# Fitting a nanobody to the strands and helices of a T5 Orf172 domain protein

The surface this nanobody covers is made of beta strands, flanking helices and a short loop, with a mix of greasy and charged side chains. It belongs to a bacteriophage T5 Orf172 DNA-binding domain-containing protein, possibly a single domain of it. Every structure and binding verdict here comes from prediction, and none from measurement.

Target sequence: MIKVPETSELADFNIADYSTPPLEKYTDRRGYLYIVFDSAFPDYIKVGRTSDCKKRLIGYNSDRPYPTVKMLFISEMFEDVNEMERRVLSYMYDNTPPTTLSKEWFEIQHKDKLIEIIEKAEREYSSQKDEE

Starting nanobody: EVQLVESGGGLVQPGGSLRLSCAASGFPIDTYDMAWFRQAPGKEREFVAESTFTGITNYGASVVGRFTMSRDDSKNTVYLQMNSLRAEDTAVYYCAAKRVRALSTTYEYWGQGTLVTVSS

A model of the two together, with the target as the first chain:
Amino acid sequence: MIKVPETSELADFNIADYSTPPLEKYTDRRGYLYIVFDSAFPDYIKVGRTSDCKKRLIGYNSDRPYPTVKMLFISEMFEDVNEMERRVLSYMYDNTPPTTLSKEWFEIQHKDKLIEIIEKAEREYSSQKDEE
Amino acid sequence: EVQLVESGGGLVQPGGSLRLSCAASGFPIDTYDMAWFRQAPGKEREFVAESTFTGITNYGASVVGRFTMSRDDSKNTVYLQMNSLRAEDTAVYYCAAKRVRALSTTYEYWGQGTLVTVSS
Repeated sequence: MIKVPETSELADFNIADYSTPPLEKYTDRRGYLYIVFDSAFPDYIKVGRTSDCKKRLIGYNSDRPYPTVKMLFISEMFEDVNEMERRVLSYMYDNTPPTTLSKEWFEIQHKDKLIEIIEKAEREYSSQKDEE
Repeated sequence: EVQLVESGGGLVQPGGSLRLSCAASGFPIDTYDMAWFRQAPGKEREFVAESTFTGITNYGASVVGRFTMSRDDSKNTVYLQMNSLRAEDTAVYYCAAKRVRALSTTYEYWGQGTLVTVSS
């Protein structure tokens, strides 16, 4: 029987004691928007964001008997991927509302529209990048 | 600016080996599918090898078992190890990259190529 560590051993690490500056001062929001398909849920696709697509894909496939998740689309790197995700999801929600309570999941028939919207965000972002 | 720069080409005897490198700049290859193509004089460009962004490799029938493609995302570089070279492997070898996109098989970025000559 594998012994589970006591809660006090895990609780000795206090994240507040290893403080980082407030998020707005260290916001490295660079990253990619991506679309994943999970064959366990073949009628749906999911939008997400990450700074590391390979690590994120490994995470999706962890604790599964088979790697059922693959990436269908990966964007260019955005300097503020959180803002880009917000814009893309807002547009998708207004035009192709999600079919679940999760706002990040869409029916697979909307894959091409989601790609188009992300590509539009890429073009608009590139036009604005010269101002920095 | 996006660039792919191949190196490592040259003259080699039949049965010999060469290792090609392709250094990418202006984009991180870790989110791209990478490939090698070749073109012999007067012939159409031929698929040689592909490494998906997850590291799965695919090979053209004429090179399978002899060539090995690899990628090193930390160095932004891909490689083609060519063993048991034959005269018909003589060509300009091109590195190419495409974004991960479900319906696209079109490579968007191309290097200028490196010449491999297999001759006695």

Numbering runs sequentially along each chain, without an antibody scheme. Mutations are always in the binder, and each variant is built from and compared with the best design so far. The starting nanobody has no reliable modelled position on the target.

## CDR1 and the far end of CDR3

Problem: What does D30S/E108D do to the starting design?

Solution: It comes out ahead in the prediction and becomes the best design so far. Neither S30 in CDR1 nor D108 in CDR3 holds a lasting contact with the target, so the contacts do not explain the gain, and neither mutation can be credited alone.

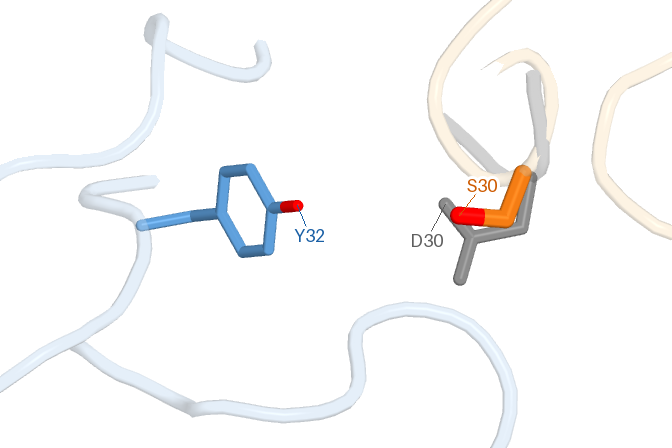
D30S near target Y32, with the old side chain gray, the new one orange and target residues blue. In every panel, a dashed line is a polar contact in that particular model; the text goes by what most predictions agree on, which may be fewer bonds.

## CDR2 and the patch around target C53

Problem: How does F53W, a larger aromatic in CDR2, fare?

Solution: Predicted binding is stronger, and W53 is kept. Phenylalanine rests against target C53, M71 and I74. Tryptophan keeps these, reaches K54 and L57, and adds a backbone hydrogen bond with K54, while binder T31 now meets target C53. The broader ring probably covers this largely hydrophobic patch more fully.

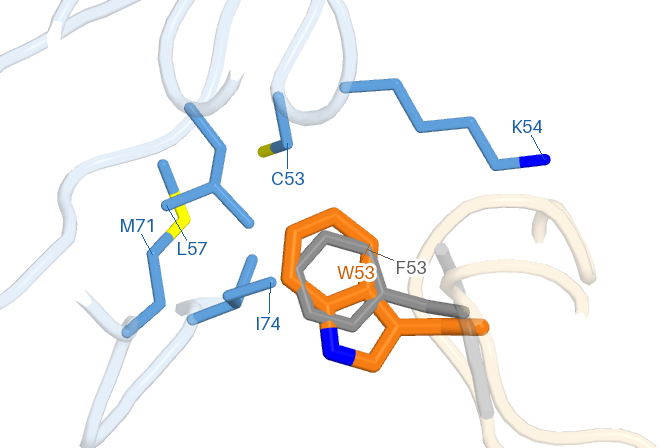
F53W with target C53, K54, L57, M71 and I74.

## The three loops across the site

Problem: Does tryptophan suit CDR3, as R99W?

Solution: This variant is expected to be a far weaker binder, and it cannot be placed with confidence. R99 forms salt bridges with target E76 and E122 and hydrogen-bonds to the I74 backbone. A bulky, neutral ring is probably a poor partner for that acidic corner.

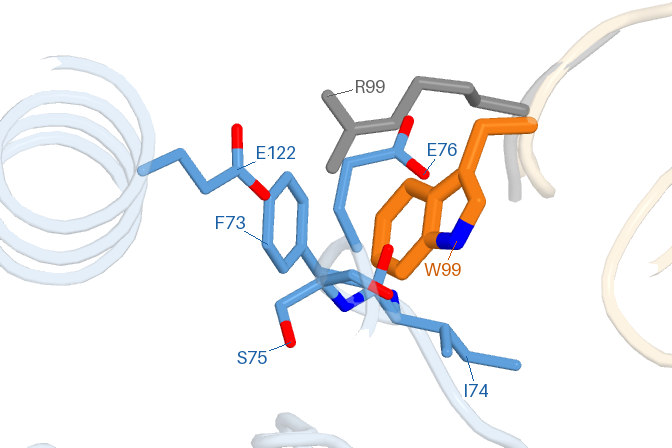
R99W laid onto the earlier design's pose, near target I74, E76 and E122.

Problem: What about two new acids, P28E/W53D?

Solution: The pair comes out far behind in the prediction, with no dependable pose. Binder P28 only grazes target Y32, whereas W53 covers a whole patch. Putting a small, charged aspartate on that greasy surface is the likelier cause, though the two are not separated.

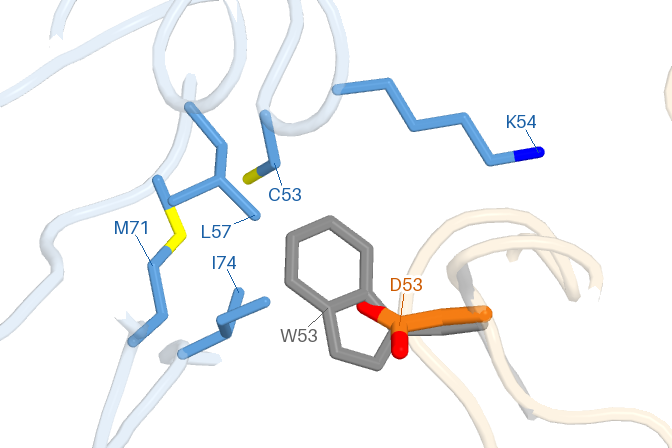
W53D laid onto the earlier design's pose, near target C53, K54, L57, M71 and I74.

Problem: How does Y32T/A102V, in CDR1 and CDR3, compare?

Solution: Predicted binding is much weaker, and the pose becomes uncertain. Before the change, binder Y32 hydrogen-bonds to target E76, while A102 lies against target L72 and pairs with its backbone. This variant alone cannot say which mutation is responsible.

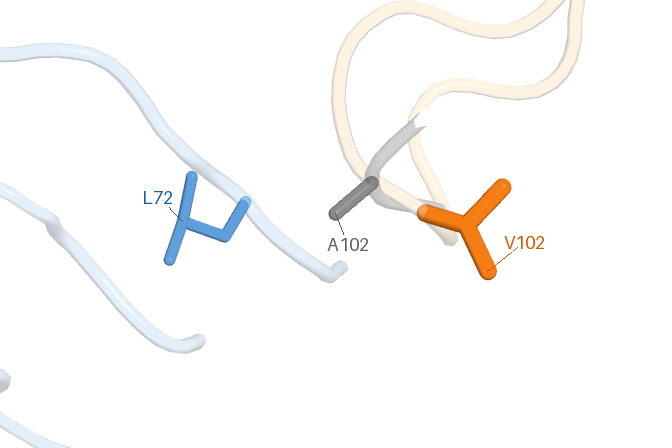
A102V beside target L72.

Problem: Does P28T in CDR1 make a difference?

Solution: The prediction is about level, so proline stays. Threonine brushes target Y32 just as lightly, suggesting that this position contributes little directly.

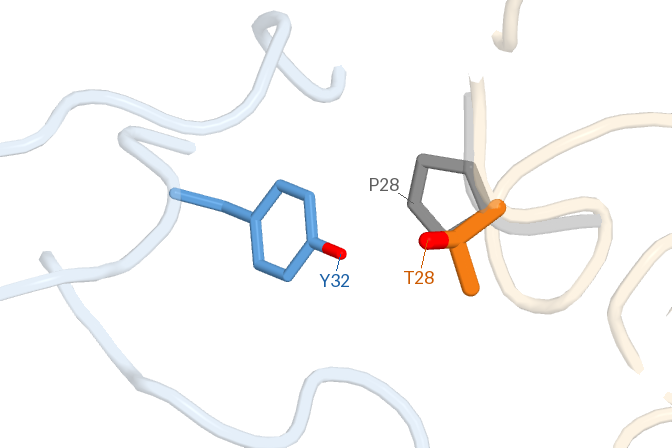
P28T beside target Y32.

Problem: What happens with smaller CDR1 side chains, S30A/Y32S?

Solution: The variant falls behind in the prediction. Binder position 30 loses a faint touch on target K54, and position 32 loses its hydrogen bond to E76. In CDR3, R99 lets go of the target's I74 backbone and E122, R101 takes over E122, and A102 no longer nestles against L72. CDR1 may therefore help position CDR3.

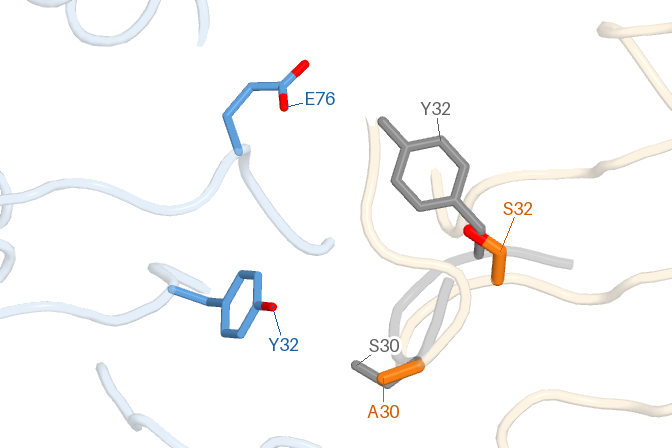
S30A/Y32S with target Y32 and E76.

Problem: And smaller CDR3 residues, V100S/A102G?

Solution: A far weaker binder is expected, with no settled placement. V100 lies against target F73 and I74, and binder positions 100 and 102 make backbone hydrogen bonds with I74 and L72, much like a neighbouring beta strand. Serine and glycine could still make those bonds, but they offer less hydrophobic surface and probably loosen the strand.

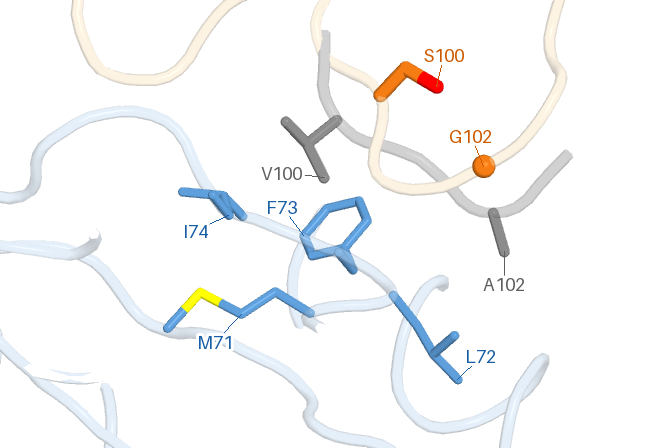
V100S/A102G laid onto the earlier design's pose, along target M71, L72, F73 and I74.

Problem: What does Y32R/R101I do across CDR1 and CDR3?

Solution: Predicted binding is weaker, and the nanobody shifts. R101 had leaned on target F73 and formed a salt bridge with E119; isoleucine instead meets M71, I74 and the L72 backbone. R32 trades target E76 for the I74 backbone, and R99 leaves I74 and E122 for E119. Binder P28 and A102 find target E76 and K70, while T31 loses C53. The new contacts apparently do not repay the lost ones.

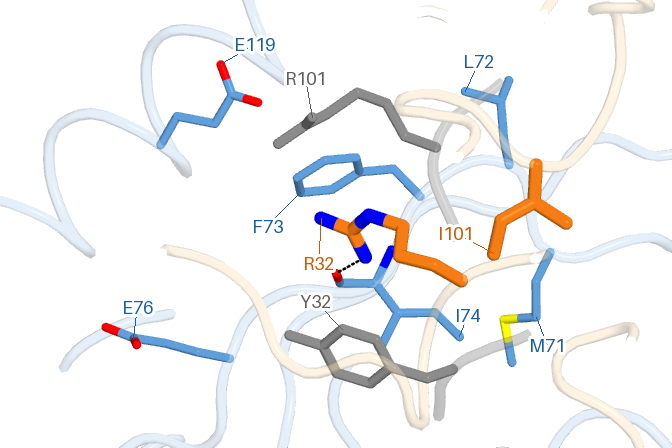
Y32R/R101I with target M71, L72, F73, I74, E76 and E119.

## The CDR2 patch and the CDR3 arginines

Problem: Can leucine serve in CDR2, as W53L?

Solution: It trails by a wide margin in the prediction, and no convincing pose remains. Leucine is hydrophobic but probably too small to span target C53, K54, L57, M71 and I74 as tryptophan does.

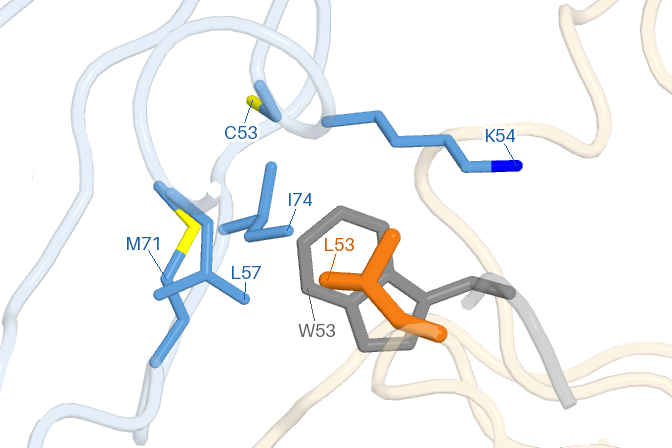
W53L with target C53, K54, L57, M71 and I74.

Problem: How do two histidines, R99H/R101H, fare in CDR3?

Solution: Predicted binding is far weaker, and the placement is unreliable. The arginines reach target E76, E119 and E122. Histidine is shorter and mostly uncharged at neutral pH, so it is unlikely to sustain those salt bridges.

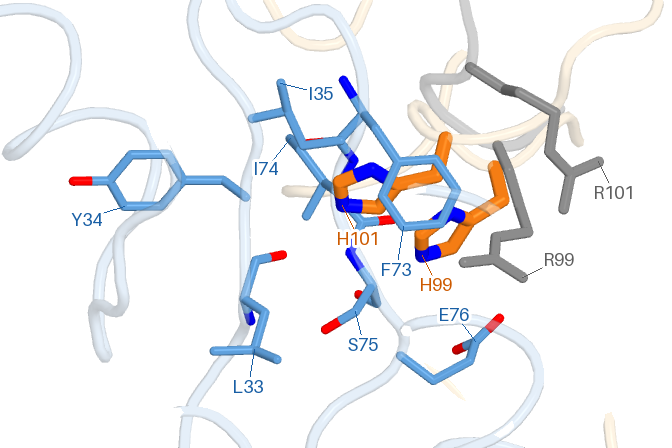
R99H/R101H laid onto the earlier design's pose, near target F73, I74, S75 and E76.

Problem: What about a different aromatic, W53Y?

Solution: This is expected to be a much weaker binder, without a trustworthy pose. Since phenylalanine does hold a pose here earlier, ring size may not be the whole story. Tyrosine's polar hydroxyl may sit badly among target L57, M71 and I74.

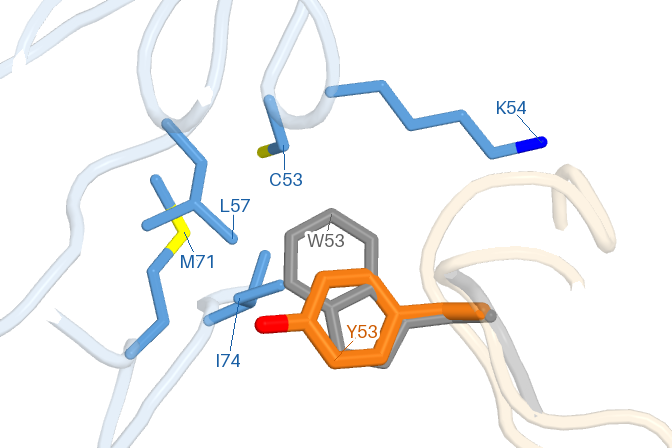
W53Y with target C53, K54, L57, M71 and I74.

Problem: What follows from W53S/R101P, in CDR2 and CDR3?

Solution: The variant lands far behind in the prediction and cannot be docked reliably. Serine cannot cover tryptophan's patch, and proline both removes the charge facing target E119 and constrains the CDR3 backbone. Either could be enough.

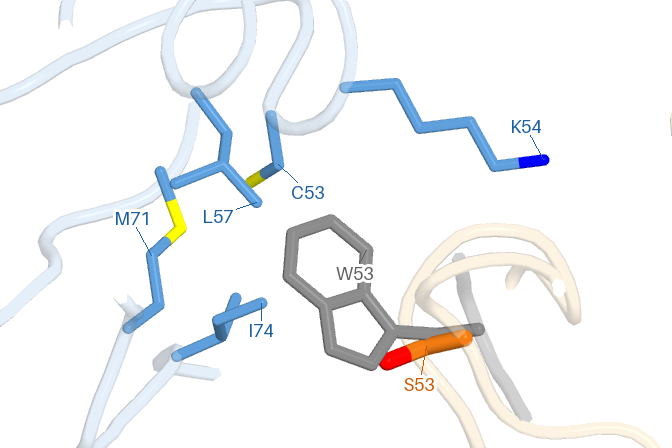
W53S laid onto the earlier design's pose, near target C53, K54, L57, M71 and I74.

## The strand edge and the loops around it

Problem: What does A102V do by itself?

Solution: Predicted binding is stronger, making this the best design so far. Valine keeps alanine's backbone bond and side-chain contact with target L72 and also reaches K111. Its branched shape favors a strand and probably fills the space better. The earlier loss with Y32T/A102V now points to Y32T, or to the combination.

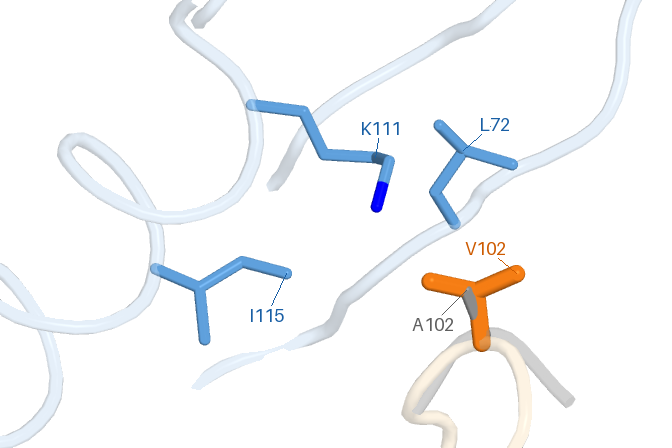
A102V with target L72, K111 and I115.

Problem: How does R101Y fare next door?

Solution: Binding is predicted to be far weaker, and the pose is in doubt. Tyrosine could in principle lie against target F73 as arginine does, but it cannot form the salt bridge with E119. That charge probably matters, as every replacement here removes it and falls behind.

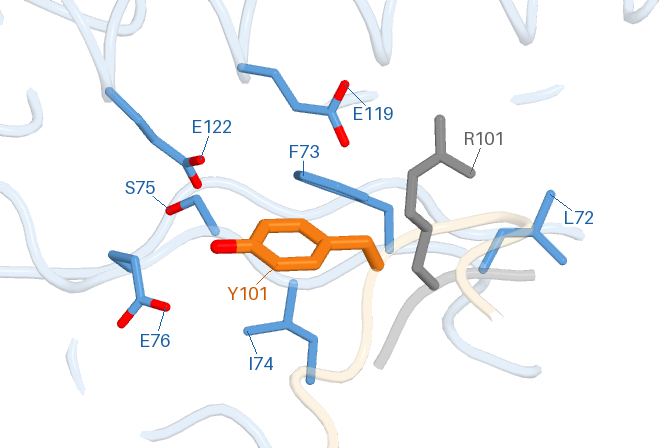
R101Y laid onto the earlier design's pose, near target F73, E119 and E122.

Problem: What comes of removing one hydroxyl with Y32F?

Solution: It comes out behind in the prediction. In this background neither tyrosine nor phenylalanine at binder position 32 keeps a regular target contact. Yet R99 gives up the target's I74 backbone and E122, both of which pass to R101. The hydroxyl may help organize CDR3 indirectly.

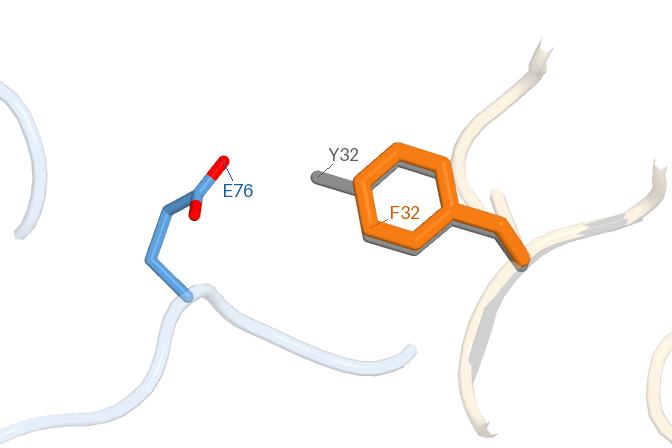
Y32F near target E76.

Problem: What do two glycines, P28G/L103G, do in CDR1 and CDR3?

Solution: The variant is expected to be a stronger binder, and both mutations are kept. Binder position 28 loses its light touch on target Y32, and position 103 has no stable contact before or after. The contacts leave the gain unexplained, and neither glycine is tested alone.

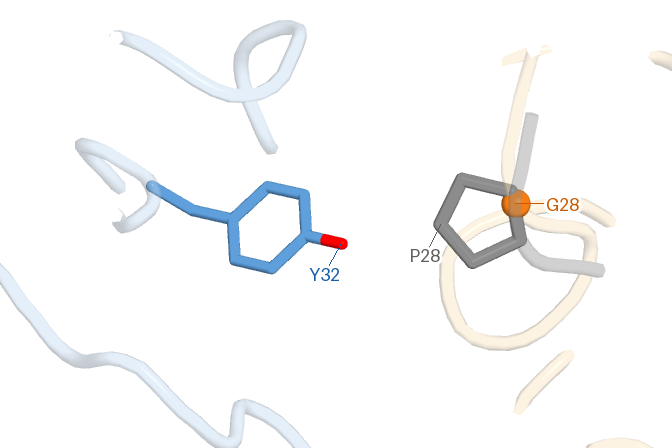
P28G near target Y32.

## The whole interface

That variant is the best overall, carrying P28G/D30S/F53W/A102V/L103G/E108D. It comes out far ahead of the start in the prediction, with a moderately confident interface.

Final nanobody: EVQLVESGGGLVQPGGSLRLSCAASGFGISTYDMAWFRQAPGKEREFVAESTWTGITNYGASVVGRFTMSRDDSKNTVYLQMNSLRAEDTAVYYCAAKRVRVGSTTYDYWGQGTLVTVSS

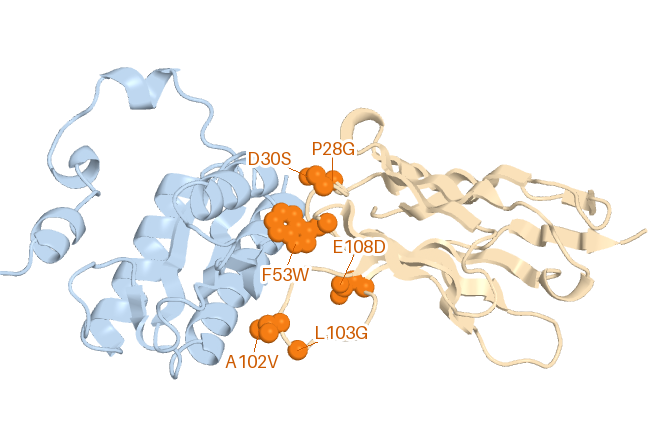
The final complex, with the target pale blue, the binder pale orange and side chains that differ from the start as orange spheres.

The predictions favor a large hydrophobic ring at binder position 53, with tryptophan the best tried, over target C53, K54, L57, M71 and I74. Binder T31 adds contact with target Y32, C53 and I74. Framework D73 forms a salt bridge with target K54, although binder R71 places a like charge nearby.

In CDR3, they favor alternating arginines and valines. V100 and V102 pair with the backbone of target I74 and L72 and add hydrophobic contact, while R99 and R101 lie against F73 and reach E122 and E119, respectively. Tyrosine remains preferred at binder position 32, even without a lasting contact of its own.

The predictions argue against smaller or more polar residues at 53, losing either arginine's charge, replacing binder Y32, and trimming 100 and 102 together.